# Minibinder substitutions against a filamentous hemagglutinin N-terminal domain

The target is a filamentous hemagglutinin N-terminal domain-containing protein from Arcobacteraceae.

Target sequence: MFFNHEYKNQFRILKGGLVSLVVASNLYGAPTGGTVVSGTATINQNGNTTNINQSSNKAIINWQDFSIKSNETVNFNQPNANSITLNRVIGNEKSIIDGALNANGQVWLVNSNGVLFGKNAKVNTAGI

Starting binder sequence: MTIAYNDGNGKDLKVVSSNDKGDKKRVIKELIRLYREALKRAGLSPKQIAEEIKELKEKYPLD

Nothing here is measured: every structure is modelled, and every effect on binding is a computed judgment of the modelled interface.

## Strand 1 and helix 2

The first mutant combines M1→G, I3→T and Y5→W in the binder's first strand, and is far less likely to bind, by the model. In the starting design, M1 makes a backbone hydrogen bond with target S112, I3 lies against target W108 and V110, and Y5 also meets W108. The mutant has no reliable placement. Lost nonpolar surface or the bulkier ring could be responsible, but the substitutions cannot be separated. The starting design remains the parent sequence.

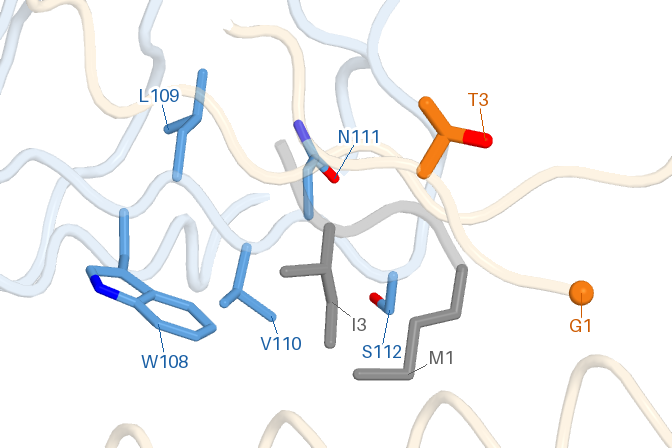
I3→T and M1→G laid onto the earlier pose beside target W108, V110 and S112, with old side chains gray, new ones orange and target residues blue. These views use one predicted model apiece and draw its polar contacts as dashes; the text follows the consensus of the predictions, so the two can differ.

K59→E, in helix 2, is predicted to be beneficial. The lysine only grazes target S112, whereas the glutamate rests against target R88, whose positive charge plausibly suits an acid. The binder also repositions: its L31 reaches target W108 and V110, and its Y35 leaves R88 and meets target L86. The gain may owe as much to this arrangement as to charge. This mutant becomes the parent sequence.

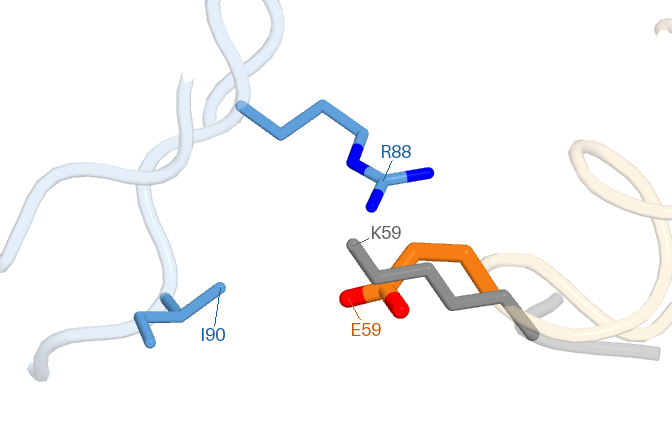
K59→E near target R88 and I90, with the old binder laid onto the new pose.

E52→R, in the same helix, is predicted to be severely damaging. The parent's glutamate forms a salt bridge with target K58, and with arginine the model cannot dock the binder convincingly. Replacing an attractive charge pair with two positive groups is the likely cause.

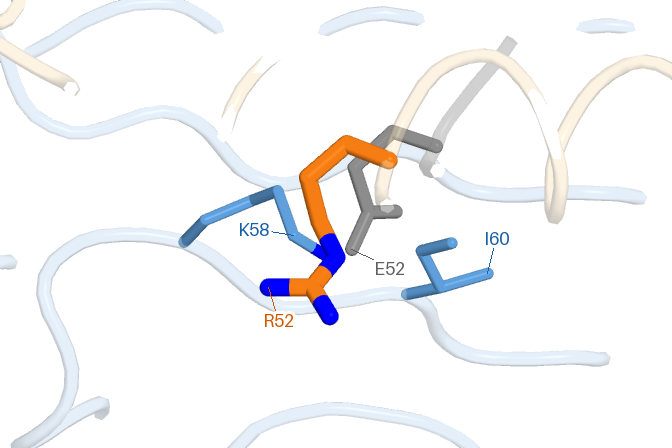
E52→R beside target K58 and I60.

M1→F gives a much poorer predicted binder. Phenylalanine keeps both the backbone hydrogen bond and the packing with target S112, so the local contacts explain little. However, the binder moves, T2 loses its hydrogen bond to the backbone of target V115, and L31 leaves target W108 and V110. A rigid ring may fit this strand end less easily than flexible methionine.

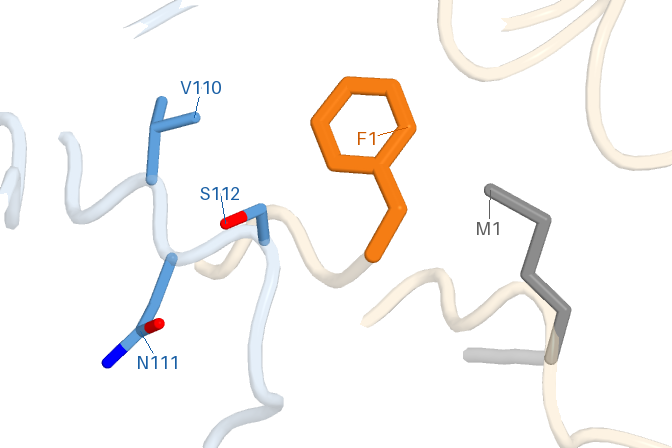
M1→F near target V110, N111 and S112, with the old binder laid onto the new pose.

## The loop after strand 1

L13→E is predicted to weaken binding drastically. The binder's leucine sits against target F117 and V123, and the glutamate mutant finds no dependable position. Covering this nonpolar patch with a carboxylate probably costs hydration without supplying a charged partner.

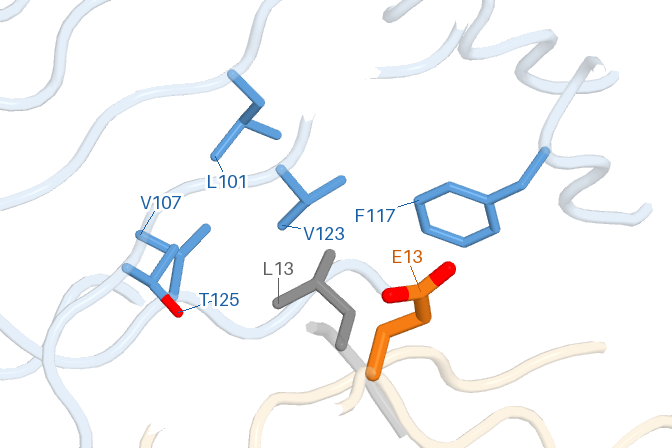
L13→E among target L101, V107, F117, V123 and T125.

Together, L13→P, L31→Q and E59→K are predicted to be highly deleterious. They replace the loop leucine on target F117 and V123, the helix 1 leucine on target W108 and V110, and the acid beside target R88. No trustworthy complex emerges. Proline constrains the backbone, glutamine adds polarity and lysine restores a positive charge, so any of them could contribute.

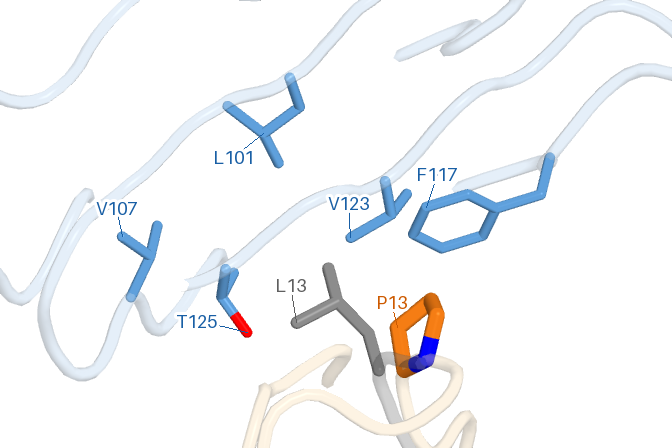
L13→P near target V107, F117 and V123.

## Helix 1 and the surface around target W108

The mutant carrying L31→V, L34→M and E59→S is also far less likely to bind, by the model. In the parent sequence, both leucines touch target W108, L31 also touches target V110, and E59 meets target R88. The mutant's placement is uncertain. Its helix face stays nonpolar, which suggests that either side-chain shape or the lost acid matters.

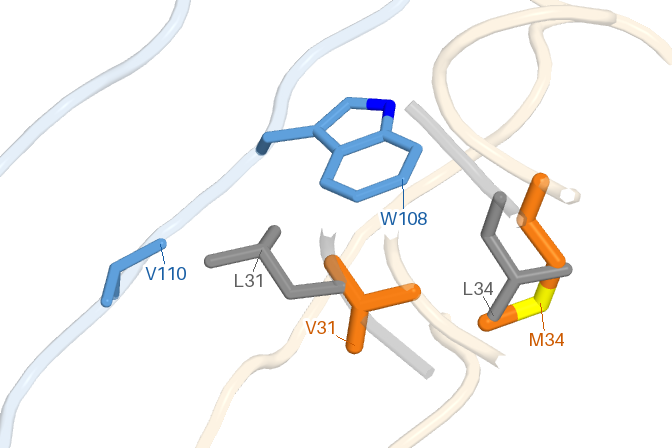
L31→V and L34→M beside target W108 and V110.

Y35→W is predicted to weaken binding. Tryptophan keeps the tyrosine's contacts with target I84, L86 and W108 and adds target K58. Elsewhere, binder N6 gains a hydrogen bond to target T125 but loses its backbone pairing with target V107, and binder V15 leaves target F117. The larger ring may be accommodated at the strands' expense.

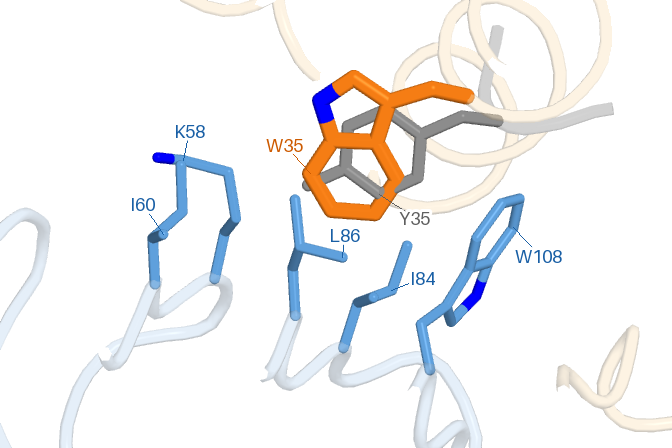
Y35→W among target K58, I60, I84, L86 and W108.

L31→A is predicted to be neutral. Alanine gives up target V110 and only brushes W108, while binder A42 loses touch with target I84. The leucine's packing therefore seems dispensable, at least with a small, helix-friendly replacement. The parent sequence keeps L31.

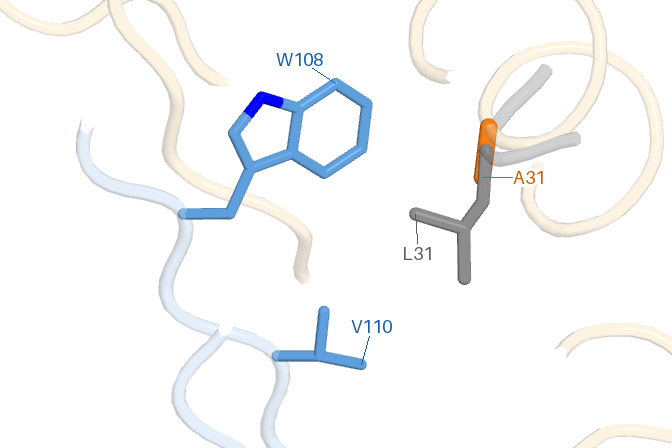
L31→A facing target W108 and V110.

L44→W, in the loop between the helices, yields a poorer predicted binder. Leucine has only glancing contact with target N57 and K58, and tryptophan settles against K58. Binder N6, however, loses its hydrogen bonds to the backbone of target G105 and V107. New bonds from binder N6 to target T125 and binder D7 to target Q106 apparently do not compensate.

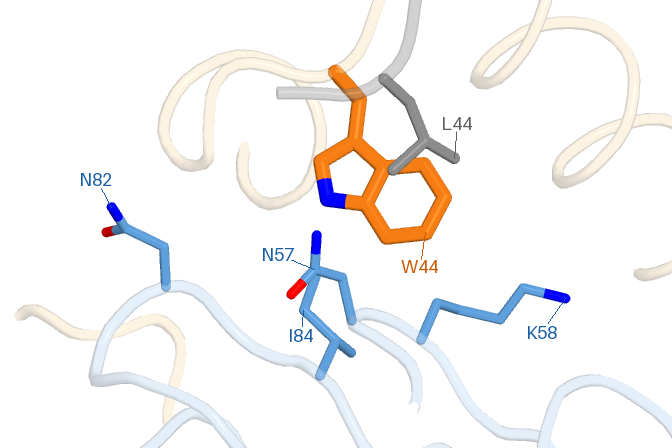
L44→W near target N57, K58, N82 and I84.

L34→I is predicted to be strongly deleterious. Either side chain reaches target W108, but in the mutant binder V15 loses target F117 and binder R41 loses a hydrogen bond to target Q106. The local contact does not explain so large a drop. Isoleucine branches next to the backbone, which may disturb the helix or its fit.

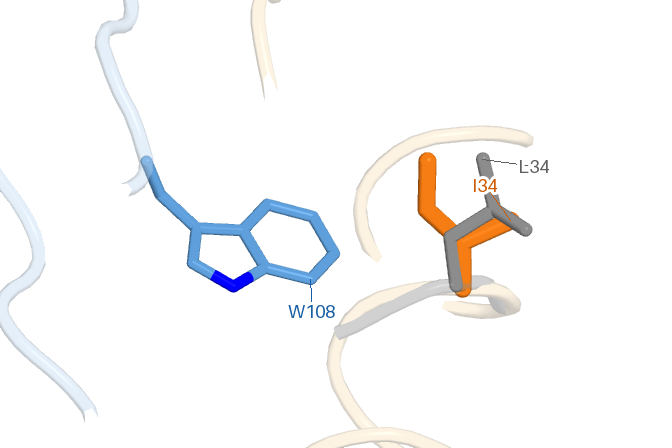
L34→I against target W108.

L31→V, now on its own, makes the binder much less likely to bind, by the model. Valine holds neither of leucine's contacts with target W108 and V110. The binder shifts, L34 leaves W108, and M1 and T2 lose hydrogen bonds to target S112 and V115. Since alanine is tolerated here, lost bulk is an unlikely explanation, and valine's branched shape and lower helix preference are better candidates. This substitution could by itself account for the earlier triple mutant containing it.

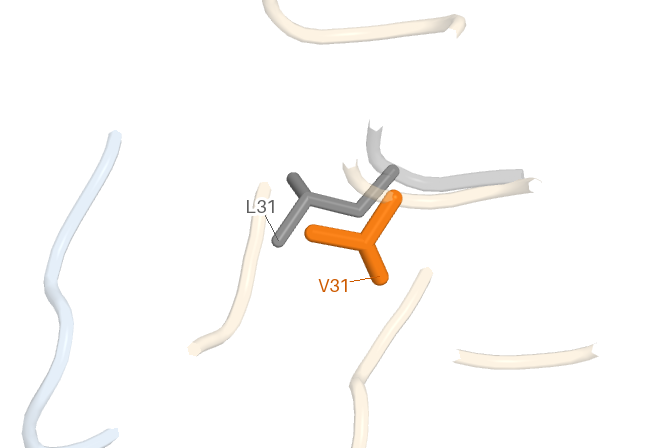
L31→V with the old binder laid onto the new pose and no target residue close enough to be drawn.

## The strands, their connecting loop and the helix 1 face

N6→H, L13→F and E59→D together give a far poorer predicted binder. Histidine keeps the backbone pairing with target V107 and bonds to target T125, but lacks asparagine's side-chain bonds to the backbone of G105 and V107. Phenylalanine adds target L101 and V107 to the F117 and V123 contacts, while the shorter aspartate no longer reaches target R88. The binder also moves. The cause cannot be isolated, but broader contact at position 13 does not rescue the combination.

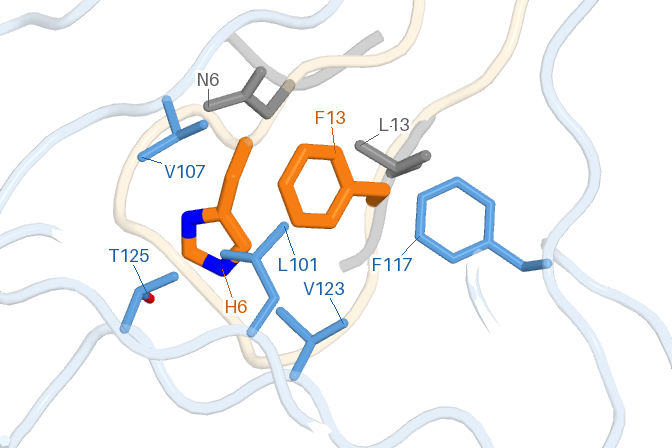
N6→H and L13→F near target L101, V107, F117, V123 and T125, with the old binder laid onto the new pose.

Combining D12→I, L34→V and Y35→I is predicted to be very damaging, and the model reaches no settled docking. The parent's D12 merely skims target V123, but L34 meets target W108, and Y35 spans I84, L86 and W108. Adjacent residues that branch near the backbone could strain helix 1, in line with L34→I, though the loop substitution is not excluded.

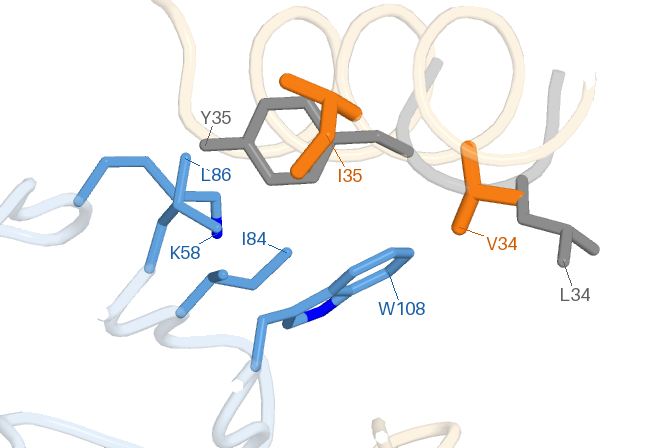
Y35→I and L34→V near target K58, I84, L86 and W108.

V15→P, in the binder's second strand, is predicted to weaken binding sharply. Valine lies against target F117, while proline hardly reaches it. Proline also lacks a backbone amide hydrogen, so it may disrupt the strand as well as thin the packing.

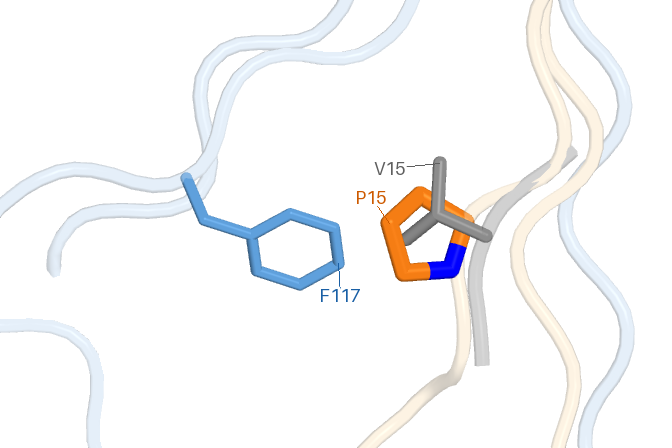
V15→P beside target F117.

A38→G, in helix 1, is predicted to be advantageous. Alanine's contact with target W108 gives way to a hydrogen bond from the binder backbone to target Q106, and binder N6 gains one to the backbone of target T125. Glycine usually destabilizes helices, but removing the methyl group may let this one approach more closely. G38 joins E59 in the parent sequence.

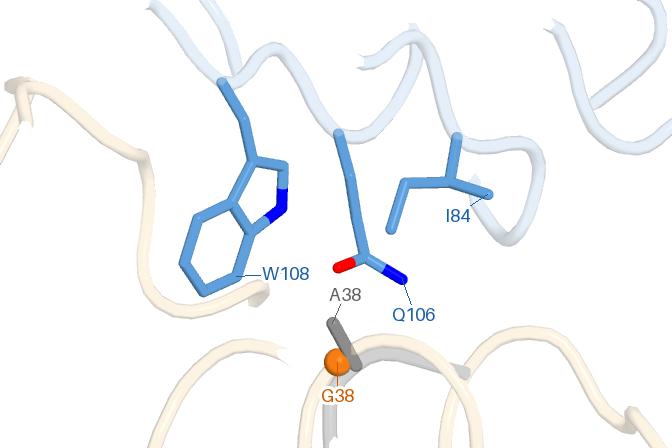
A38→G near target I84, Q106 and W108.

The mutant with Y35→F, G38→K and R41→E is a much poorer predicted binder, with no credible placement. Phenylalanine removes the hydroxyl from the ring that covers target I84, L86 and W108. Lysine adds a long chain where the backbone meets target Q106, and glutamate reverses a charge at the fringe of target N82 and Q106. Crowding at position 38 would fit the preference for glycine over alanine, but is not tested alone.

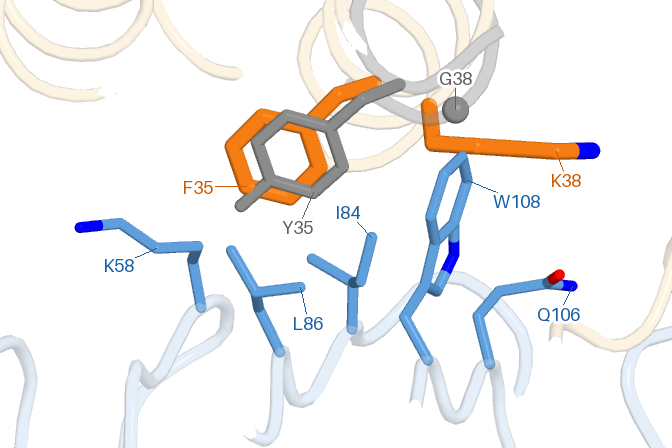
Y35→F and G38→K near target I84, L86, Q106 and W108.

## Strand 1 along target L109 to S112

M1→F, Q48→E and E59→K are jointly predicted to be strongly deleterious. Position 1 keeps its contacts with target S112, and helix 2 position 48 stays clear of the target with either residue. Lysine 59 leaves target R88 and only skims S112. The binder changes position, and its N6 loses hydrogen bonds to the backbone of target G105, V107 and T125. The result agrees with the earlier single substitutions, which favor methionine at 1 and glutamate at 59.

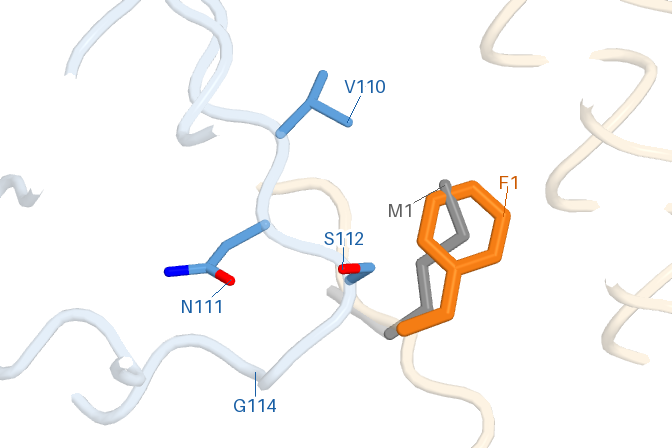
M1→F beside target V110, N111, S112 and G114.

A4→L, D12→P and N19→K together are predicted to strengthen binding. Leucine keeps alanine's backbone pairing with target L109 and its contact with target F117, and adds packing against L109. In the binder's loops, proline gives up aspartate's faint contacts with target V123 and T125, and position 19 remains off the interface. Binder L13 also loses touch with T125. Fuller nonpolar packing at position 4 is an appealing explanation, but the loop substitutions may contribute through the binder's own fold. All three enter the parent sequence.

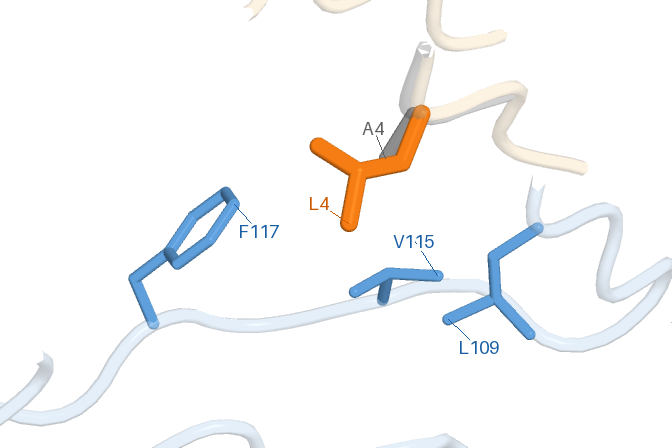
A4→L among target L109, V115 and F117.

## The resulting interface

The best design carries A4→L, D12→P, N19→K, A38→G and K59→E. It is a far better predicted binder than the starting design, and its interface is modelled with confidence.

Final binder sequence: MTILYNDGNGKPLKVVSSKDKGDKKRVIKELIRLYREGLKRAGLSPKQIAEEIKELKEEYPLD

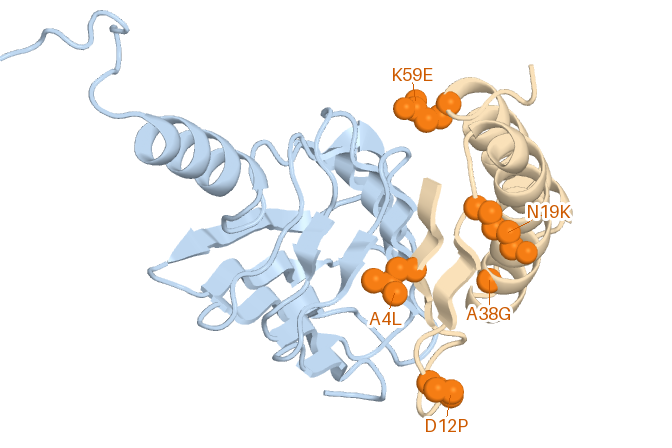
The whole final complex, with the target pale blue, the binder pale orange and side chains that differ from the start as orange spheres.

The predictions favor a binder strand that pairs along the target's backbone, with binder M1, T2 and L4 bonding to target S112, N111 and L109. Binder N6 adds hydrogen bonds to the backbone of target G105 and V107. Beside this strand, the target patch of L109, F117 and V123 appears to want nonpolar side chains, supplied by binder L4, L13 and V15.

Target W108 is the other hub, surrounded by binder I3, Y5, L31, L34 and Y35, with Y35 extending to target I84 and L86. The model prefers leucine to isoleucine at 34, tyrosine to tryptophan at 35, and leucine or alanine to valine at 31. At 38 it favors glycine, whose backbone meets target Q106. Acidic side chains on helix 2 suit the target's basic residues, with binder E52 paired to target K58, and binder E55 and E59 beside target R88.

The predictions argue against positive charge at binder positions 52 and 59, an acid at 13, proline in strand 2, and branching near the backbone at 31 and 34. They also disfavor larger aromatic rings at 1, 35 and 44, where local contacts are kept or added but hydrogen bonds along strand 1 are lost.